# Tuning an antibody against a ribonuclease P protein

Our target is the protein component of ribonuclease P from Bartonella quintana, part of the enzyme that trims precursor tRNAs. The site is largely helical, with hydrophobic side chains flanked by charged ones.

Here is the target: MHFMKRKHPCRIRKRADFLAVRTGEKRRGPLFLLEVKSREQTAGIKSPLVARVGFTVTRKNGNAVKRNRIKRRLREAVRVGLTDDIEAGTDYVIVAHSDALHAPFTFLISELSRRIKPKTKHQKRQQGNMNGI

And here is our starting antibody Fv: VH: QVQLVQSGAEVKKPGSSVKVSCKASGYSFAKLPTSWVRQAPGQGLEYLGIIVPILDEINYNEKFKGRVTITADKSTSTAYMELSSLRSEDTAVYYCARLELESRRDYKFSQVWGQGTMVTVSS VL: DVVMTQSPLSLPVTLGQPASISCRSSQSRVPSYASRSLYWFQQRPGQSPRRLIYEVSNRDSGVPDRFSGSGSGTDFTLKISRVEAEDVGVYYCMQMFRNIGTFGQGTKLEIK

Structure prediction before any mutation:
């Protein structure tokens, strides 16, 4: 319907979908690794254009309580700050680092936004020069 | 327009409590942090704590832990700061502020400060 | 506990001359995100505080380009390239660590 302005993404939940995105582009940030992959349309069948977002928090990032808190922080950051930046027909997986637990929420939003936005030539050069650390 | 409007000045006796309100308008209050800062007359700034309502995350300056309580009511877009066991050194102007940084490249998002609430603690 | 130490505490400056304010954090071991969580505030006489600089070196909206921030690790600096009369006030650094800010003592800038 007129949902396109809001662009609320669906969740990635299936293991096969996570594995497919893992073969895509990697965009590293201080709080996470972002994996990005455009979905291909099947001939004769239109795929949904809605973006999808998955979240991975490994056990090395803490106990179940800490991991659930990280996931909630990431889900809300996507909902609050990233709706306009997410590309239709694209899958994103956010692989959290442990610092995502305590980082300021607005910093988390800002860093995700910088990595989700499509890169320009200037932005690609700047990211390479930042020494990704 | 974006603003934070605080409750009025209060005069309190030592040992009592004060609760200052901070009503937000013009933005999505629940999704953004609200900070509390105070300033005693002639003194510097002192950070009290911060709340992120949608996450139910609250953090306090250790100096005030146990005496300060920060809450929010998402339905009225209002943050509250309550300070208990008041002492004369708690006499200050109390500010709420939204200090959230703009996360989108083409959208300017100004900081917002409440007008301040003078709390006087005297016997 | 984090302590932020500013220098100088009083800064008389001649109009049109540069000014420099130092800020040092007692917290040397911080997560990577906290090394960028240094902010500068200005408070003009009789007014609420105003943020000037976020994340060490970024000017807030509407802040003149004569203001610049720099630094890393535990040592940070706010510079005003050419002081104007409207710059009179008290300047505070603040570091955010685990979602709590800690202000420096303040530096009072005055025109000689």
């Amino acid at each position: 319907m007129h949902f396109m302005k809001r662009k609320h993404p669906c969740r990635i939940r299936k293991r096969a979908d996570f594995l497919a995105v893992r073969t895509g582009e990697k965009r590293r940030g201080p709080l996470f690794l972002l994996e990005v992959k455009s979905r291909e349309q099947t001939a004769g069948i239109k795929s949904p254009l809605v973006a999808r977002v998955g979240f991975t928090v490994t056990r090395k990032n803490g106990n179940a309580v800490k991991r659930n808190r990280i996931k909630r922080r990431l889900r809300e950051a996507v909902r609050v700050g990233l709706t306009d930046d997410i590309e239709a027909g694209t899958d994103y997986v956010i692989v959290a680092h442990s610092d995502a637990l305590h980082a300021p929420f607005t910093f988390l939003i800002s860093e995700l936004s910088r990595r989700i936005k499509p890169k320009t030539k200037h932005q690609k050069r700047q990211q390479g020069n930042m020494n990704g650390i | 327009q974006v603003q934070l409007v605080q409750s009025g000045a209060e005069v309190k006796k030592p040992g009592s409590s004060v609760k200052v309100s901070c009503k937000a308008s013009g933005y999505s209050f629940a999704k953004l942090p609200t900070s509390w800062v105070r300033q005693a007359p002639g003194q510097g700034l002192e950070y009290l704590g911060i709340i992120v309502p949608i996450l139910d995350e609250i953090n306090y300056n250790e100096k005030f832990k146990g005496r300060v309580t920060i809450t929010a009511d998402k339905s009225t877009s209002t943050a509250y700061m309550e300070l208990s066991s008041l002492r004369s050194e708690d006499t200050a102007v109390y500010y709420c502020a939204r200090l959230e940084l703009e996360s989108r490249r083409d959208y300017k998002f100004s900081q917002v400060w409440g007008q301040g609430t003078m709390v006087t603690v005297s016997s | 506990d984090v302590v932020m130490t500013q220098s100088p505490l009083s800064l008389p400056v001649t109009l049109g001359q540069p000014a420099s304010i130092s800020c040092r954090s007692s917290q040397s071991r911080v997560p990577s995100y906290a090394s960028r969580s240094l902010y500068w505030f200005q408070q003009r006489p009789g007014q609420s505080p105003r943020r000037l600089i976020y994340e060490v070196s970024n000017r807030d909206s509407g802040v003149p380009d004569r203001f610049s921030g720099s630094g890393s690790g535990t040592d940070f600096t706010l510079k005003i390239s050419r002081v104007e009369a409207e710059d009179v006030g008290v300047y505070y650094c603040m570091q955010m660590f685990r979602n709590i800010g800690t202000f420096g003592q303040g530096t009072k800038l005055e025109i000689k």

None of these binders has been made or tested, so every structure and binding effect is a prediction. Numbering runs sequentially along each chain. Binder residues carry VH or VL, and unlabelled residues belong to the target. Each step modifies the best design so far, the incumbent, and is judged against it.

## 1. VH Ile54Thr and VH Leu55Arg

We begin in CDR-H2. VH Ile54 touches Glu76 and hydrogen-bonds through its backbone to Arg72, while VH Leu55 rests against Arg72, Arg73, Glu76 and Phe105. The variant ranks far lower, with no reliable pose. Losing hydrophobic surface and putting a positive charge beside target arginines could both contribute.

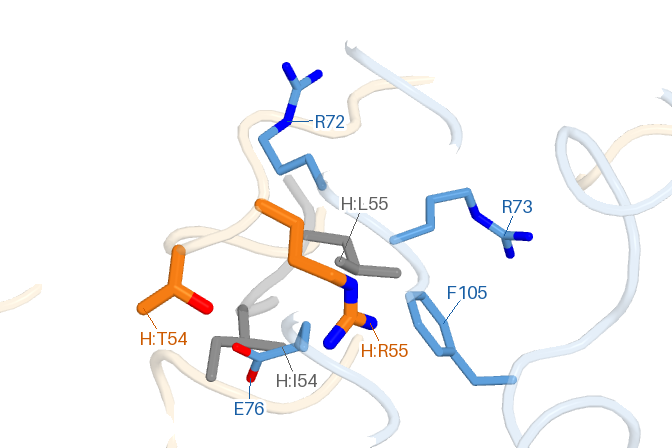
VH Ile54Thr and VH Leu55Arg, with old side chains gray, new ones orange, and target Arg72, Arg73, Glu76 and Phe105 blue. Only one of the repeated predictions is pictured each time, with dashes for its possible hydrogen bonds; the description keeps to bonds found in a majority of the models.

## 2. VH Ser103Arg and VL Ala34Ser

VH Ser103, in CDR-H3, grazes Ser110, Ser113 and Lys117; VL Ala34, in CDR-L1, has no lasting contact. The pair is predicted to be neutral. Neither new residue settles onto the target, which probably explains why.

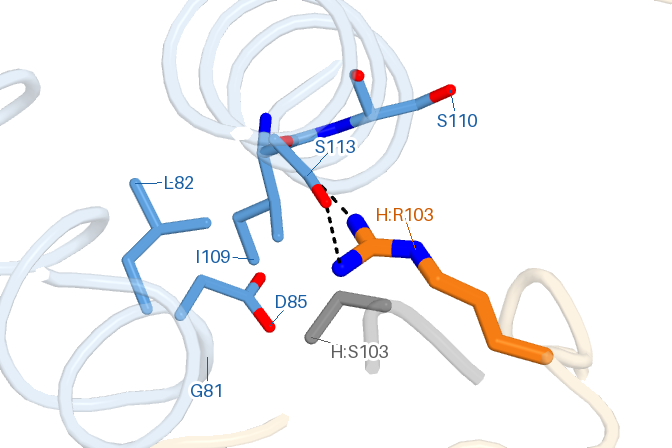
VH Ser103Arg near Gly81, Asp85 and Ile109, with the old binder overlaid on the new pose.

## 3. VH Ile54Val and VL Arg98Gln

Now we shorten VH Ile54, beside Glu76, and replace VL Arg98, which hydrogen-bonds to His102 from CDR-L3. The ranking hardly moves. Valine preserves the isoleucine's contacts, while glutamine only brushes His102, suggesting that this hydrogen bond is dispensable.

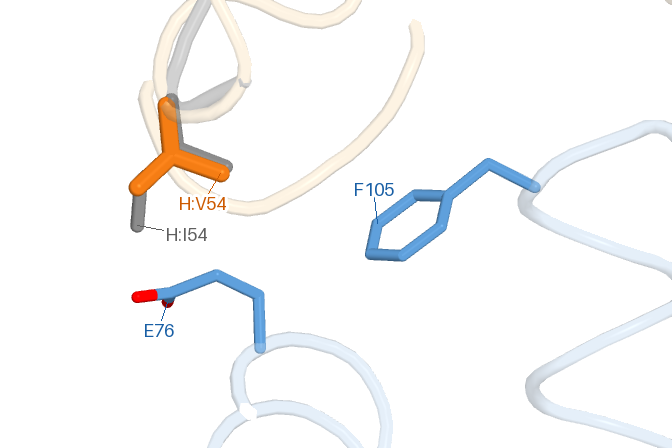
VH Ile54Val beside Glu76 and Phe105.

## 4. VL Tyr33Leu and VL Arg36Lys

In CDR-L1, VL Tyr33 lies across Leu31, Asp99, Ala103, Pro104 and Phe107, and VL Arg36 forms a salt bridge with Glu111. The modelled interaction gets much weaker, and no dependable pose emerges. Since lysine retains the charge, the missing ring is the likelier cause.

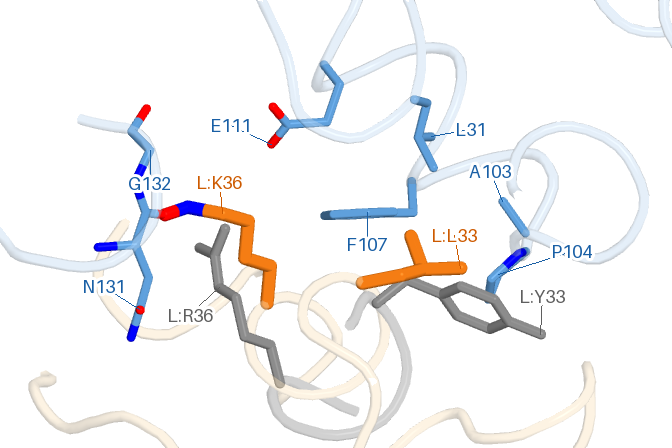
VL Tyr33Leu and VL Arg36Lys with Leu31, Pro104, Phe107 and Glu111.

## 5. VL Ser32Ile and VL Glu55Lys

VL Ser32 skims Pro30 and Asp99, while VL Glu55, in CDR-L2, pairs with Arg114. This variant ranks about level. Isoleucine leans on Pro30; lysine meets Phe107, hydrogen-bonds to Ser110 and pairs with Glu111. With both charges nearby, one salt bridge seems to substitute for another.

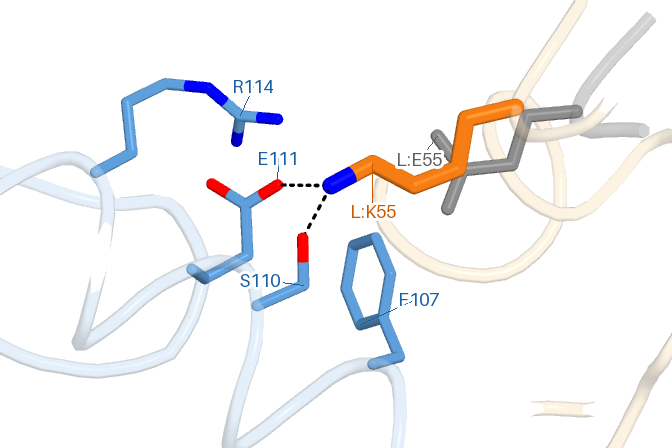
VL Glu55Lys among Phe107, Ser110, Glu111 and Arg114.

## 6. VH Arg104His and VL Arg36Asp

VH Arg104 has no steady partner, whereas VL Arg36 pairs with Glu111. Together, the replacements are predicted to be deleterious. The pose shifts and neither new residue engages the target, so the lost salt bridge is a plausible cause.

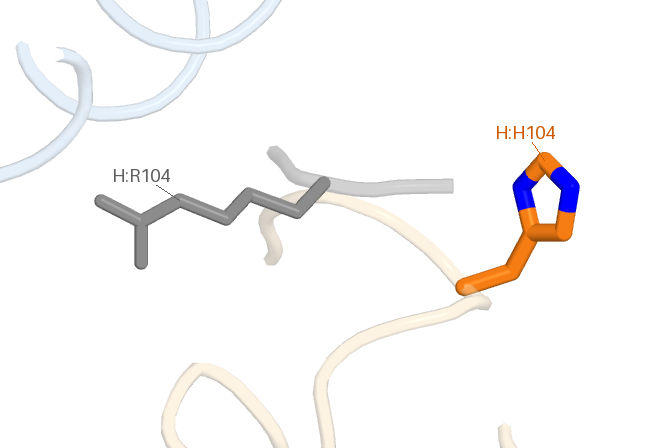
VH Arg104His, with the old binder overlaid on the new pose and no target residue close enough to draw.

## 7. VH Val52Ser and VL Tyr33Lys

VH Val52 touches Phe105, and VL Tyr33 covers the patch around Pro104 and Phe107. The design ranks far lower and cannot be placed reliably. Both replacements put polar groups against hydrophobic surface, so either could be responsible.

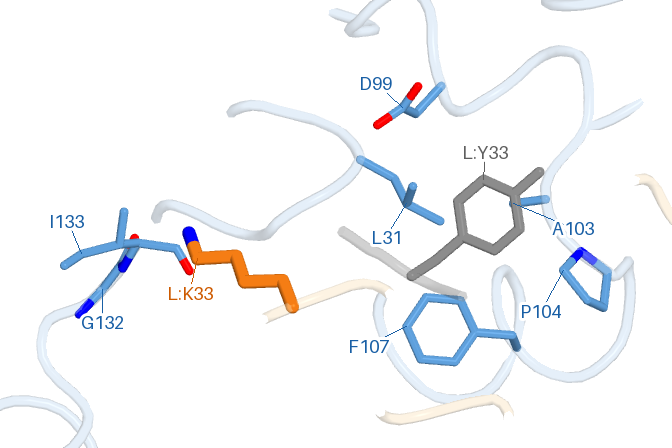
VL Tyr33Lys overlaid on the incumbent's pose, near Leu31, Asp99, Pro104 and Phe107.

## 8. VH Ile54Val and VH Leu55Val

Here we trim both CDR-H2 residues lying against Glu76. The modelled interaction is essentially unchanged. In a shifted pose, both valines touch Glu76 and Phe105, and VH Asp56 gains a salt bridge to Arg72. Smaller hydrophobic residues apparently fit too.

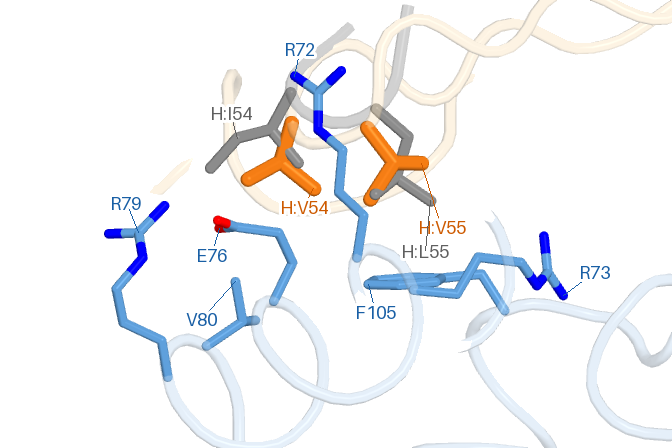
VH Ile54Val and VH Leu55Val near Arg72, Glu76, Val80 and Phe105.

## 9. VH Ser103Arg and VL Pro31Tyr

VH Ser103 sits loosely by Ser110, Ser113 and Lys117, and VL Pro31 just reaches Asp99. This pair ranks higher and becomes the incumbent. Arginine now touches Ile109, tyrosine rests on Asp99, and VL Ser32 gains hydrogen bonds to Asp99 and the Pro30 backbone. Given step 2, removing proline may be what helps, by letting CDR-L1 settle, though that replacement is never tried alone.

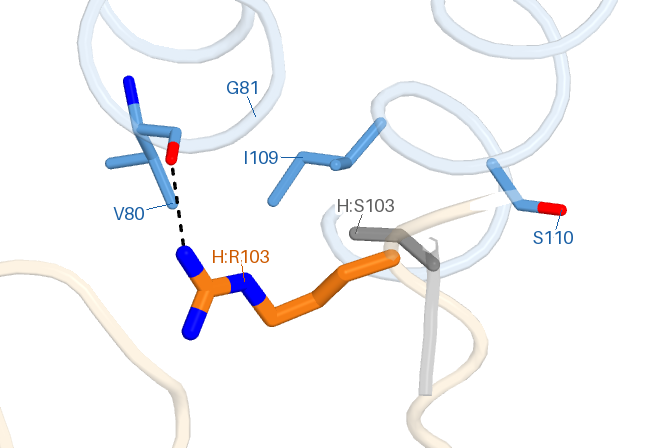
VH Ser103Arg with Val80, Gly81, Ile109 and Ser110.

## 10. VH Tyr107Leu and VL Ser37Leu

VH Tyr107 makes no lasting contact, and VL Ser37 only grazes Pro104 and Phe107. The modelled interaction gets stronger, so both replacements carry forward. The pose shifts, and VL Leu37 packs against those same residues while VH Leu107 stays unengaged. Better coverage of the hydrophobic patch is a likely reason.

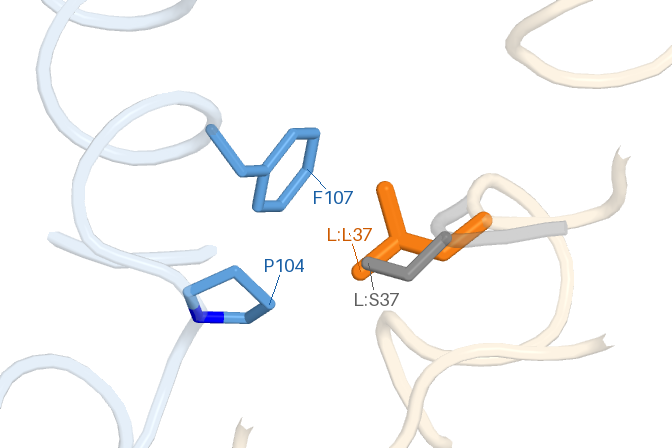
VL Ser37Leu beside Pro104 and Phe107.

## 11. VH Asp56Tyr and VH Glu57Gln

VH Asp56 forms a salt bridge with Arg72, as VH Glu57 does with Arg69 and Arg73. The change is predicted to be strongly deleterious. The binder shifts, leaving tyrosine without a partner and glutamine faintly touching Glu111 and Arg114. The acidic pair probably anchors CDR-H2 on the arginine cluster.

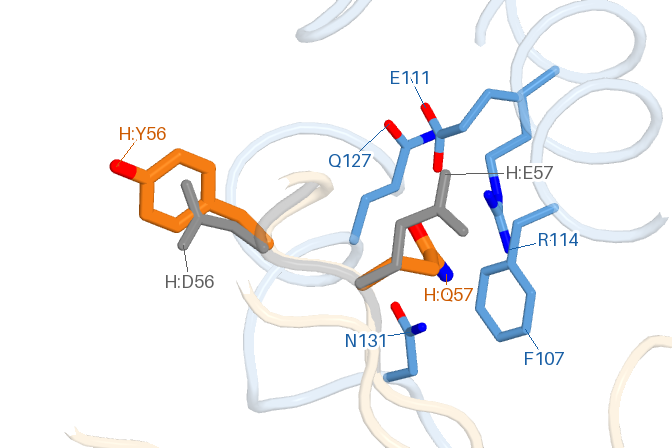
VH Asp56Tyr and VH Glu57Gln near Phe107, Glu111 and Arg114, with the old binder overlaid on the new pose.

## 12. VL Tyr33Trp and VL Asn99Lys

VL Tyr33 still covers its patch, including Leu31 and Phe107, and VL Asn99 touches Pro104. We see little change in rank. Tryptophan covers similar ground and hydrogen-bonds to Asp99, so a larger ring seems acceptable. Lysine bonds to the Leu101 backbone but approaches the like-charged Arg73.

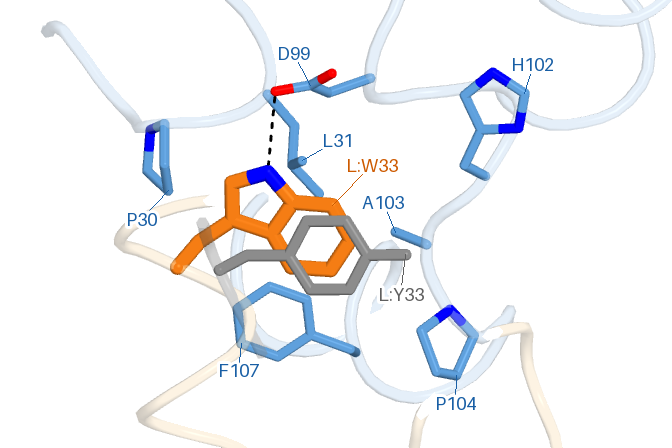
VL Tyr33Trp with Pro30, Leu31, Asp99 and Phe107.

## 13. VH Arg105Leu and VL Tyr33Phe

VH Arg105 brushes Asp84, while VL Tyr33 contacts Asp99 and its hydrophobic neighbours. The predicted effect is neutral. Leucine finds Ile109, and phenylalanine keeps most of the tyrosine's contacts, suggesting that the ring matters more than the hydroxyl.

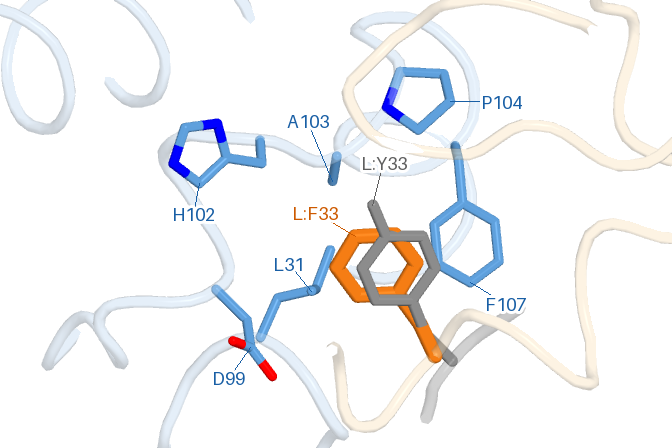
VL Tyr33Phe with Leu31, Asp99, Ala103 and Phe107.

## 14. VH Leu99Glu and VH Phe109Thr

Neither of these CDR-H3 residues steadily touches the target. The variant ranks higher and takes over as incumbent. In a shifted pose, glutamate rests on Thr106 and threonine grazes it, while VH Leu101 reaches Ile109 and the VH Arg105 backbone hydrogen-bonds to Lys117. The benefit may be indirect, through reseating the loop.

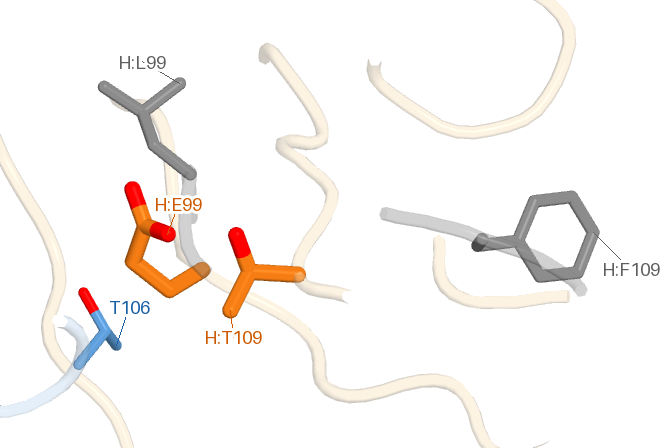
VH Leu99Glu and VH Phe109Thr near Thr106, with the old binder overlaid on the new pose.

## 15. VH Leu55Phe and VH Arg105Leu

VH Leu55 sits among Arg72, Arg73, Glu76 and Phe105, and VH Arg105 has its backbone bond to Lys117. The modelled interaction gets weaker. Phenylalanine keeps the same partners, but the Lys117 bond disappears, along with salt bridges to Arg72 and Asp85 and the contact between VH Val52 and Phe105. Crowding in CDR-H2 or loosening of CDR-H3 could explain this.

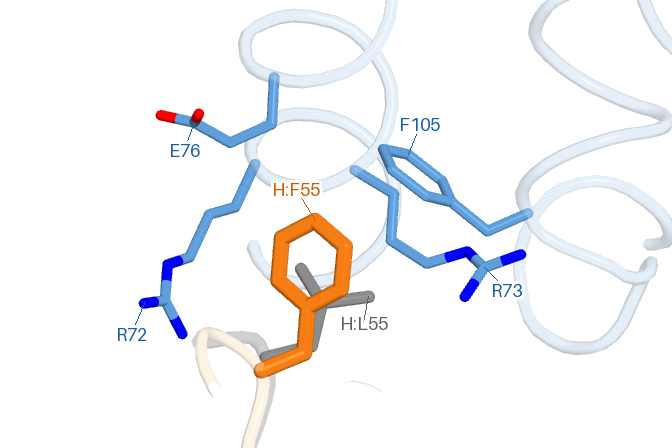
VH Leu55Phe among Arg72, Arg73, Glu76 and Phe105.

## 16. VH Thr109Arg and VL Asn99Asp

VH Thr109 lightly touches Thr106, and VL Asn99 hydrogen-bonds to the His102 backbone. The result ranks alongside the incumbent. Arginine hydrogen-bonds to Thr106 and Ser110, and aspartate moves onto Pro104. Losses elsewhere, including VH Leu101 against Ile109, may offset the new bonds.

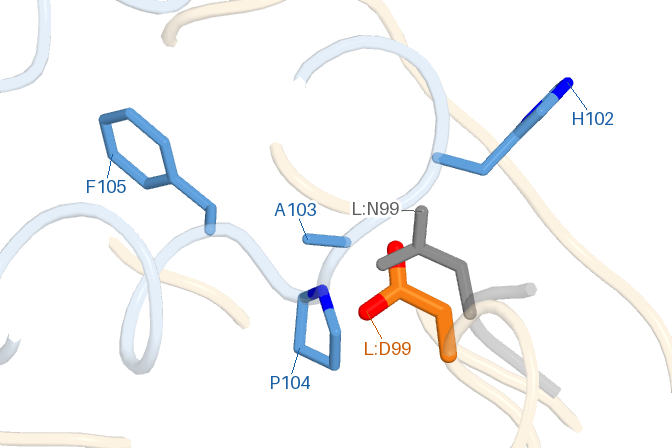
VL Asn99Asp near His102, Ala103, Pro104 and Phe105.

## 17. VH Ile54Val and VL Asn99Asp

VH Ile54 contacts Arg72 and Glu76, while VL Asn99 bonds to His102. These replacements are predicted to be neutral. Valine touches Glu76 and Phe105, and aspartate only skims Pro104 and Phe105. Both positions appear to tolerate these modest changes.

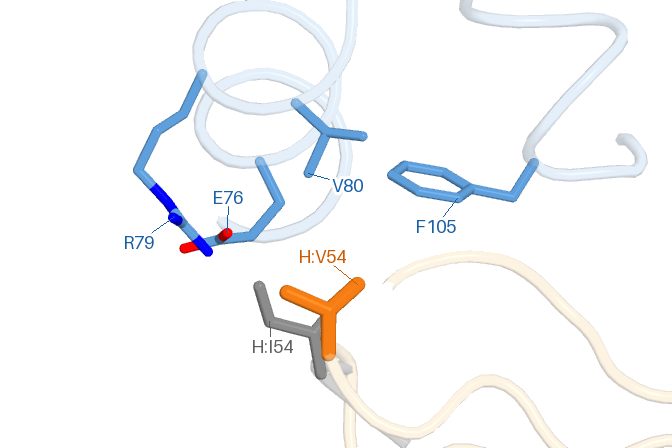
VH Ile54Val with Glu76, Arg79, Val80 and Phe105.

## What this target wants

The best design comes from step 14 and ranks far higher than the start. It carries VH Leu99Glu, VH Ser103Arg, VH Tyr107Leu, VH Phe109Thr, VL Pro31Tyr and VL Ser37Leu.

Here is its sequence: VH: QVQLVQSGAEVKKPGSSVKVSCKASGYSFAKLPTSWVRQAPGQGLEYLGIIVPILDEINYNEKFKGRVTITADKSTSTAYMELSSLRSEDTAVYYCAREELERRRDLKTSQVWGQGTMVTVSS VL: DVVMTQSPLSLPVTLGQPASISCRSSQSRVYSYASRLLYWFQQRPGQSPRRLIYEVSNRDSGVPDRFSGSGSGTDFTLKISRVEAEDVGVYYCMQMFRNIGTFGQGTKLEIK

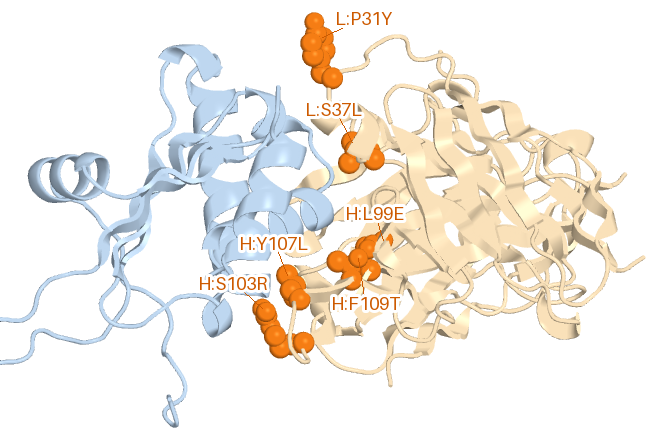
The final complex, with the target pale blue, the binder pale orange, and side chains that differ from the start as orange spheres.

In CDR-H2, the predictions favor modest aliphatic side chains at VH 52, 54 and 55, against Glu76 and Phe105, and acids at VH 56 and 57, facing Arg69, Arg72 and Arg73. In CDR-L1, they favor an aromatic ring at VL 33, leucine at VL 37 over Pro104 and Phe107, arginine at VL 36 beside Glu111, and probably tyrosine over proline at VL 31. The favored CDR-H3 lays VH Leu101 and VH Leu107 on Ile109, pairing VH Arg103 with Asp85 and VH Asp106 with Lys117.

Because the replacements come in pairs, advice on any single position is an inference. Still, the predictions argue against removing the VL 33 ring, neutralizing the CDR-H2 acids, reversing the charge at VL 36, or putting a bulky or positive residue at VH 55.